Biochemist: What surface of the target does the binder cover?

Structural biologist: A largely nonpolar patch of strands, loops and a helix end on a thiamine diphosphokinase from Lactobacillaceae. All structures and effects on binding here are a model's plausible guesses, computed rather than measured.

Biochemist: The target sequence is: MATIVNLLVGGPTANYPADLTTIPGPWVGADRGALRLVKRGIQPVMVVGDFDSIDAAELQTVKDALVGAIVVKPDQDHTDTQLAIKSIFEQLQPDEVHLYGATGGRLDHLLANMWLVLDPVFRQWAPQIKLIDKQNSVRFFLPGDYQITKEADKRYLAFVPLMPMHLTLPDEKYQLDAAYNAYPISWASNEFSGNTGHFSFDAGVLAVIQSRDDSMADA

The starting binder, with 69 residues, is: QVIEFLNMSPEERLERLKALLAALSRSEDRSSSSSSSSSRARRRALYQLYIRTQSELNRERARSGDDDQ

Take A22K. The binder's Ala22, in helix 2, only grazes target Val67 and Gly68. What does the mutation do to affinity?

Structural biologist: It is predicted to raise it greatly. Lys22 hydrogen-bonds to the target's Leu66 backbone and lies against Val67. Binder Lys18 and Tyr50 also reach Val67, and Lys18 bonds to target Gln43. The longer side chain probably anchors helix 2 to this loop. This variant becomes the incumbent, the design to beat.

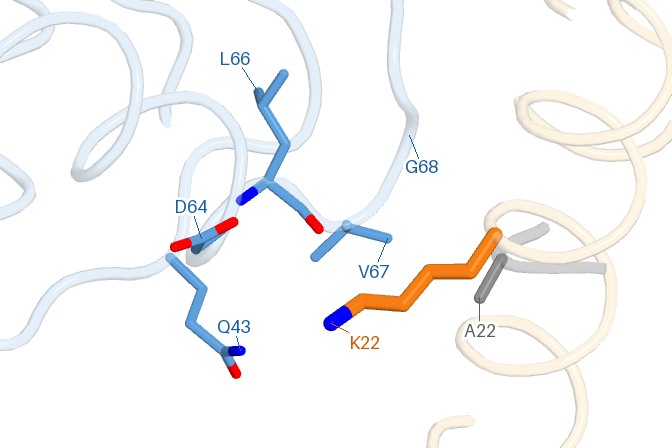
A22K near target Leu66, Val67 and Gly68, with the old side chain gray, the new one orange and target residues blue. The close-ups each come from a single predicted structure, whose polar contacts are dashed; the text goes by what most predictions agree on, which may be fewer bonds.

Biochemist: Next, K18W with Y47F. Lys18 touches target Gln43 and Val67; Tyr47, in helix 3, touches target Val45 and Leu92. Does this variant hold on more tightly?

Structural biologist: Seemingly not; its predicted grip loosens sharply, and no reliable placement emerges. Losing the lysine's hydrogen bond or the tyrosine's hydroxyl could be responsible.

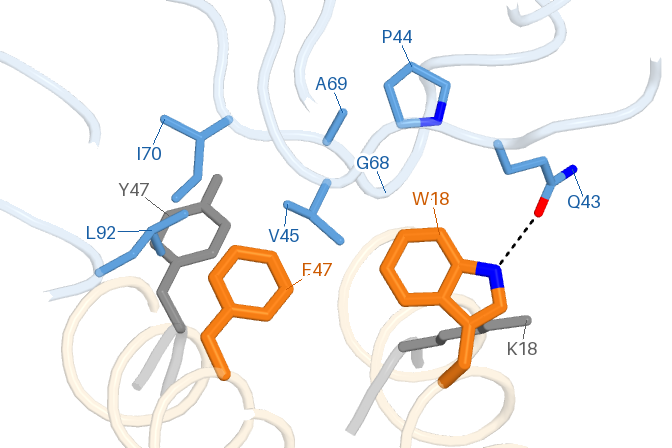
K18W and Y47F near target Gln43, Val45 and Leu92.

Biochemist: K18Q replaces the same lysine, alongside I51Y. Ile51, in helix 3, nestles among target Val5, Pro26, Leu92 and Pro94. Is binding unchanged?

Structural biologist: No, predicted binding goes far down, and the pose is uncertain. Tyrosine may crowd that hollow, or glutamine may substitute poorly for lysine.

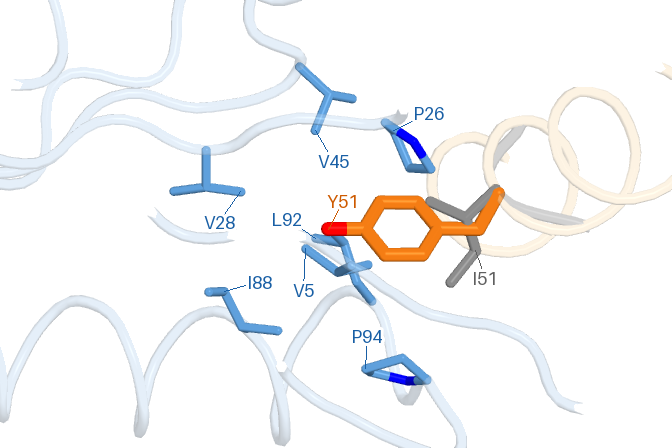
I51Y laid onto the earlier design's pose, near target Val5, Pro26 and Leu92.

Biochemist: Gln54, in helix 3, rests on target Gly25 and Pro26. Can Q54W be regarded as beneficial?

Structural biologist: Yes, the prediction is beneficial. Tryptophan touches the same residues, but its broad ring probably covers the exposed glycine backbone and proline ring better. This is the new incumbent.

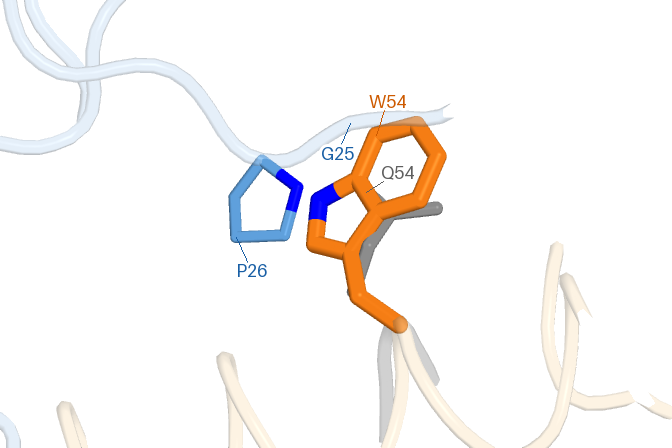
Q54W beside target Gly25 and Pro26.

Biochemist: Now Q48H with W54I. Gln48 hydrogen-bonds to the target's Gln91 backbone and touches Leu92 and Gln93, while Trp54 covers Gly25 and Pro26. Is stronger binding likely?

Structural biologist: No, predicted binding is far weaker, without a dependable pose. Both the glutamine's amide and the tryptophan's ring are gone, so either loss could explain it.

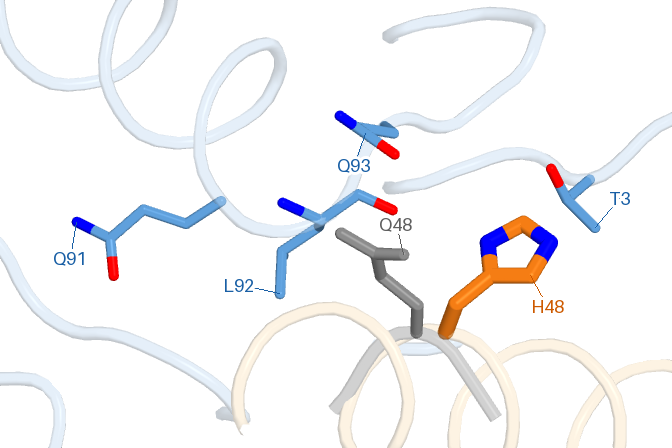
Q48H near target Gln91, Leu92 and Gln93.

Biochemist: What does W54V alone, over target Gly25 and Pro26, do to affinity?

Structural biologist: It lowers predicted affinity drastically, leaving the binder's position unresolved. Greasiness is apparently not enough: valine is short, and its branching also suits a helix poorly.

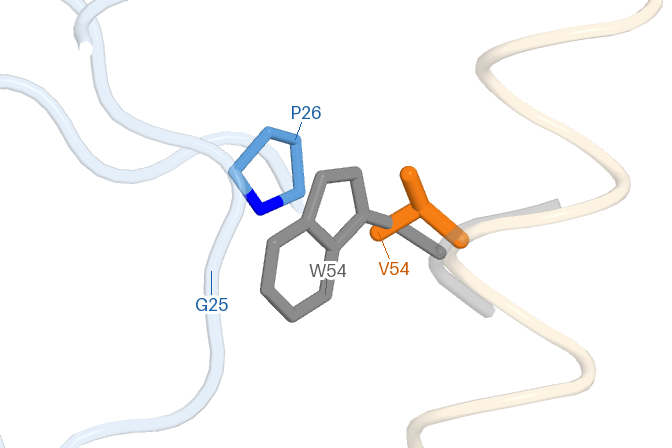
W54V laid onto the earlier design's pose, beside target Gly25 and Pro26.

Biochemist: Q69N changes the binder's last residue, which has no lasting target contact. Does it hold on more tightly?

Structural biologist: Seemingly not; the modelled grip stays similar. Asparagine finds no regular partner either, and the incumbent stays.

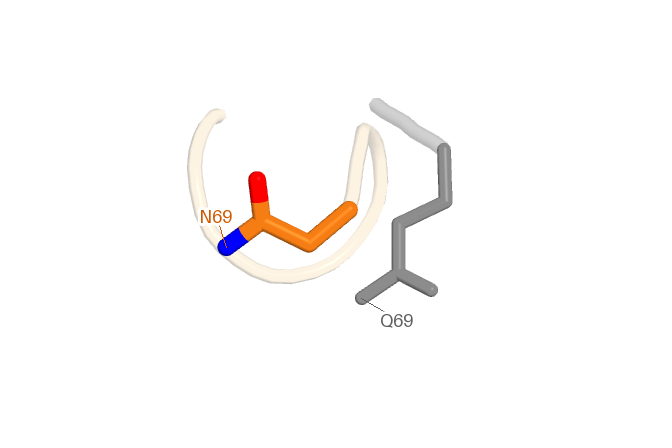
Q69N, with no target residue close enough to draw.

Biochemist: Consider Y47V with W54H. Tyr47 now touches target Val45, Gly68, Ile70 and Leu92 and bonds to the Ala69 backbone; Trp54 covers Gly25 and Pro26. Is binding unchanged?

Structural biologist: No, computed binding drops steeply. Val47 keeps only Ile70 and Leu92, while His54 stays on Gly25 and Pro26. Some contacts form elsewhere, but both replacements are smaller, and either may cover too little surface.

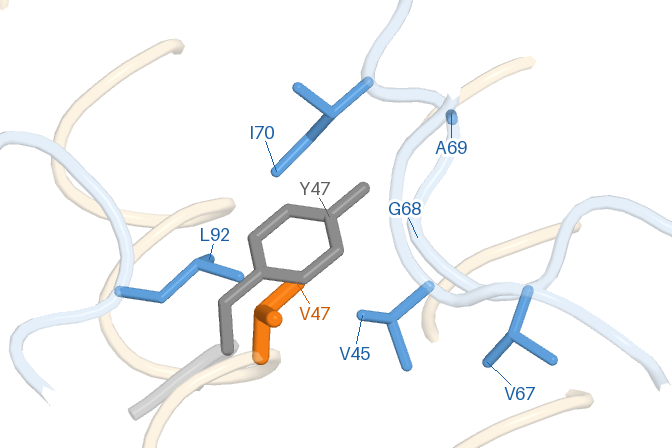
Y47V near target Val45, Gly68, Ala69, Ile70 and Leu92.

Biochemist: Leu21, in helix 2, just brushes target Val67 and Gly68. Is L21S beneficial?

Structural biologist: No, it is predicted to be highly detrimental, with no trustworthy pose. Such light contact doesn't explain that; perhaps leucine supports the binder's own fold.

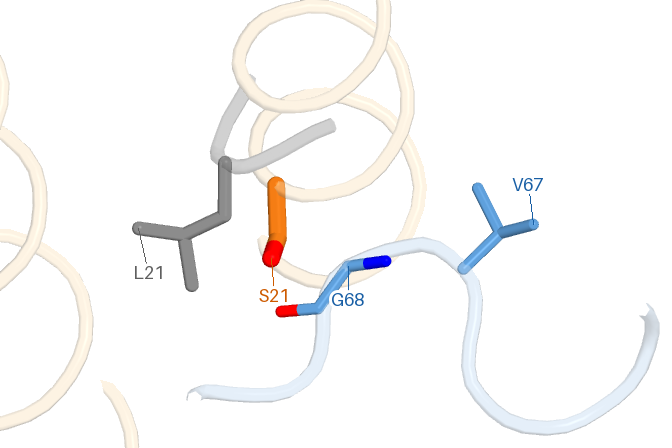
L21S near target Val67 and Gly68.

Biochemist: Is W54M, replacing the ring on target Gly25 and Pro26, likely to strengthen binding?

Structural biologist: No, the model suggests it weakens it, though less than valine does. Methionine keeps those contacts, while binder Tyr47 trades target Ile70 for Met46. A flexible chain presumably has the reach but lacks the flat face.

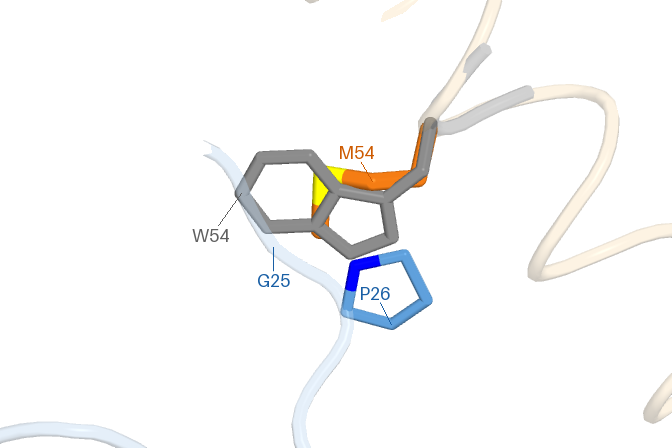
W54M beside target Gly25 and Pro26.

Biochemist: Ile51 here touches target Val5, Pro26, Val45 and Leu92. What does I51V do to affinity?

Structural biologist: Nothing meaningful; predicted affinity holds steady. Valine loses Val45 but keeps the rest, so the hollow seems to tolerate a slightly smaller hydrophobe. Ile51 stays.

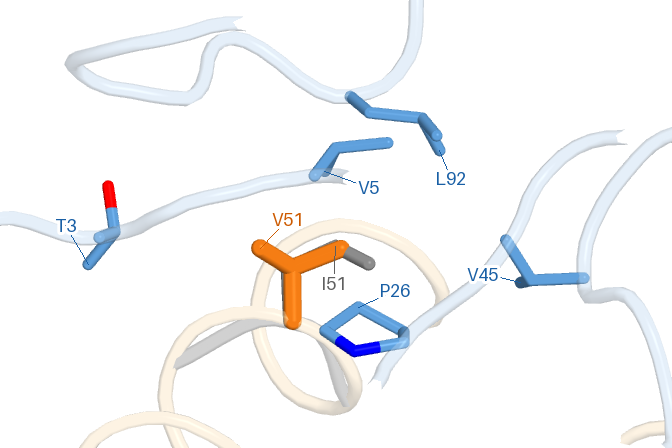
I51V among target Val5, Pro26, Val45 and Leu92.

Biochemist: Y47M comes with Q69N at the free tail. Tyr47 spans target Val45, Gly68, Ile70 and Leu92 and bonds to Ala69. Does this variant hold on more tightly?

Structural biologist: Seemingly yes, in the prediction. Met47 lies against target Val45, Gly68, Ala69 and Leu92, and binder Leu21 and Arg43 gain target Val67 and Ala69, respectively. Q69N alone is neutral, so methionine probably deserves the credit, perhaps fitting well enough to outweigh the lost hydrogen bond. Both mutations enter the incumbent.

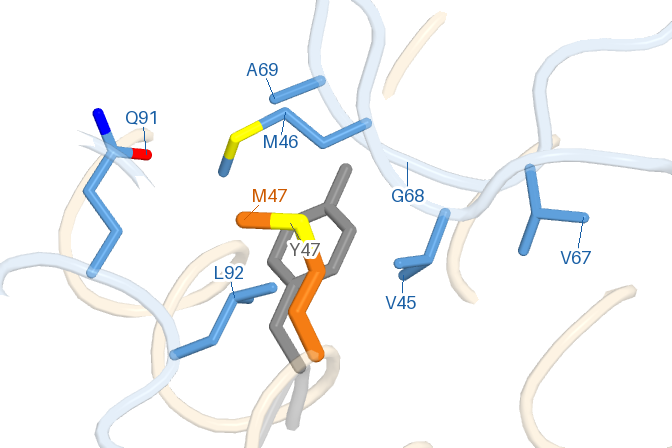
Y47M among target Val45, Gly68, Ala69 and Leu92.

Biochemist: Ile51 now contacts target Thr3, Val5, Pro26, Leu92 and Pro94. Does I51E leave binding unchanged?

Structural biologist: No, predicted binding plunges, and no convincing complex forms. Burying a carboxylate among mostly nonpolar residues is probably too costly.

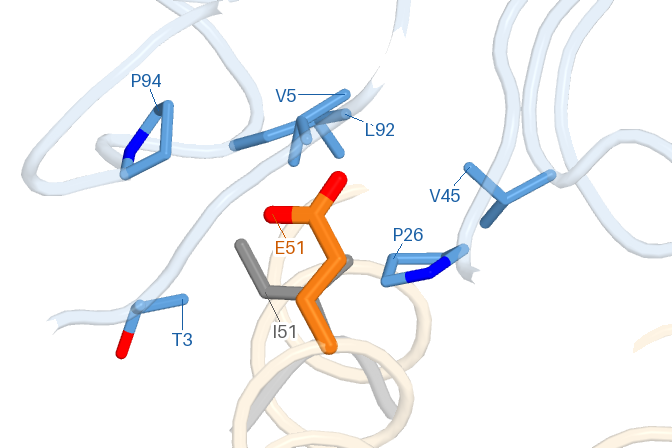
I51E laid onto the earlier design's pose, near target Val5, Pro26, Leu92 and Pro94.

Biochemist: Is I51V, in that same hollow, beneficial with D68L, where the binder's aspartate has no stable target contact?

Structural biologist: No, the pair is predicted to be inconsequential. Val51 keeps the central contacts, losing target Thr3 and Pro94, while binder Ser55 picks up Thr3. Leu68 stays unengaged.

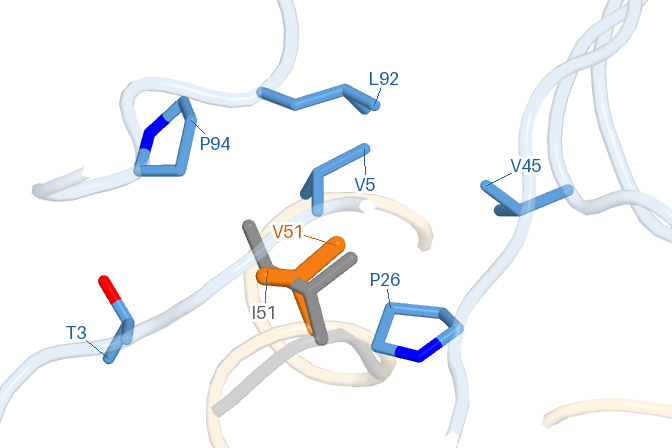
I51V near target Thr3, Val5, Pro26, Leu92 and Pro94.

Biochemist: And I51V with D67P, replacing another unengaged aspartate at the end of helix 3? Is stronger binding likely?

Structural biologist: No, the prediction is neutral. Val51 again keeps target Val5, Pro26 and Leu92. Pro67 makes no persistent contact and probably sits too near the terminus to disrupt anything.

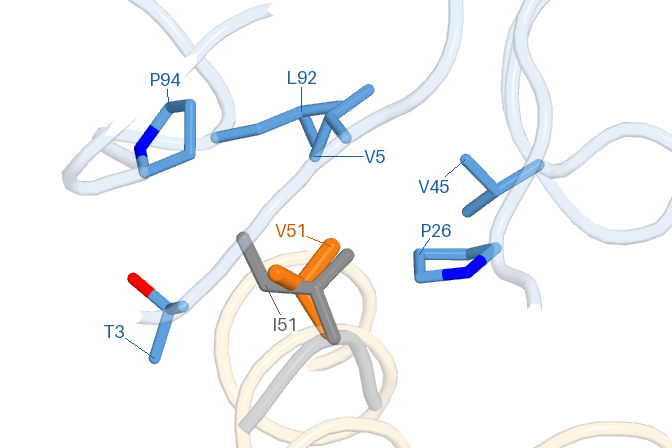
I51V beside target Val5, Pro26 and Leu92.

Biochemist: Ser55 skims the target's first residues, Met1 to Thr3, and binder Asp66 has no regular partner. What do S55A and D66E do to affinity?

Structural biologist: Predicted affinity holds steady. Ala55 meets target Thr3 as Ile51 loses it, possibly an even trade, and Glu66 remains free. The incumbent stands.

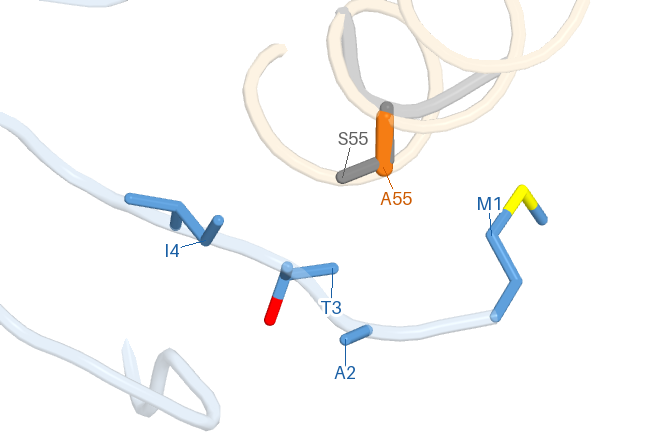
S55A near target Met1, Ala2 and Thr3.

Biochemist: Take S25T with Q48E. Ser25, in helix 2, grazes target Gly68; Gln48 bonds to the target's Gln91 backbone and touches Leu92. Is the hold tighter?

Structural biologist: Seemingly not; the predicted grip is far looser. Thr25 reaches target Ala69, but Glu48 disengages. Binder Lys22 loses its bond to target Leu66, and Arg44 and Met47 lose target Gln91 and Ala69. Glutamate cannot donate a hydrogen bond to a backbone carbonyl, a plausible cause, though threonine may contribute.

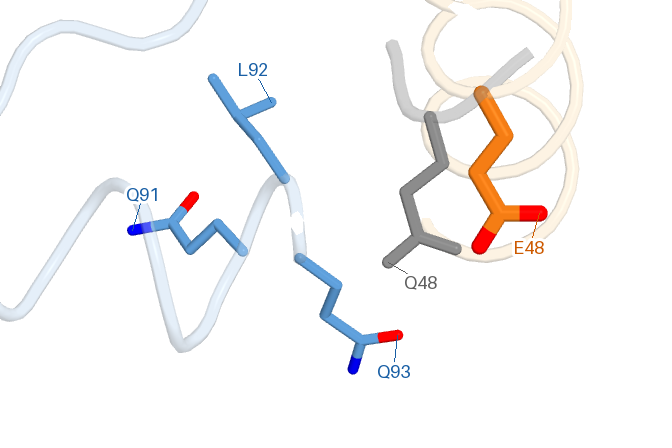
Q48E near target Gln91, Leu92 and Gln93.

Biochemist: Which design is best overall?

Structural biologist: The one carrying A22K, Y47M, Q54W and the apparently neutral Q69N. It has a confidently modelled interface and far better predicted binding than the start.

Its sequence is: QVIEFLNMSPEERLERLKALLKALSRSEDRSSSSSSSSSRARRRALMQLYIRTWSELNRERARSGDDDN

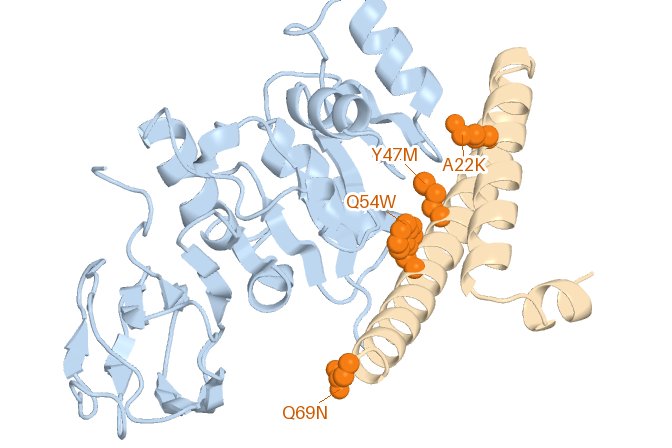
The final complex, with the target pale blue, the binder pale orange and side chains that differ from the start as orange spheres.

Biochemist: So what does this target want from a binder?

Structural biologist: On helix 3, the predictions favor methionine at 47 against target Val45 and Leu92, isoleucine or valine at 51 in the hollow by Val5 and Pro26, and tryptophan at 54 over Gly25 and Pro26. On helix 2, they favor leucine at 21 and lysine at 22, which bonds to the target's Asp64 and Leu66 backbone. Binder Lys18 and Gln48 seem worth keeping for their hydrogen bonds, though neither is changed alone. The tail mutations make no evident difference. The predictions argue against serine at 21, a buried acid at 51, and trading the broad ring at 54 for a smaller side chain.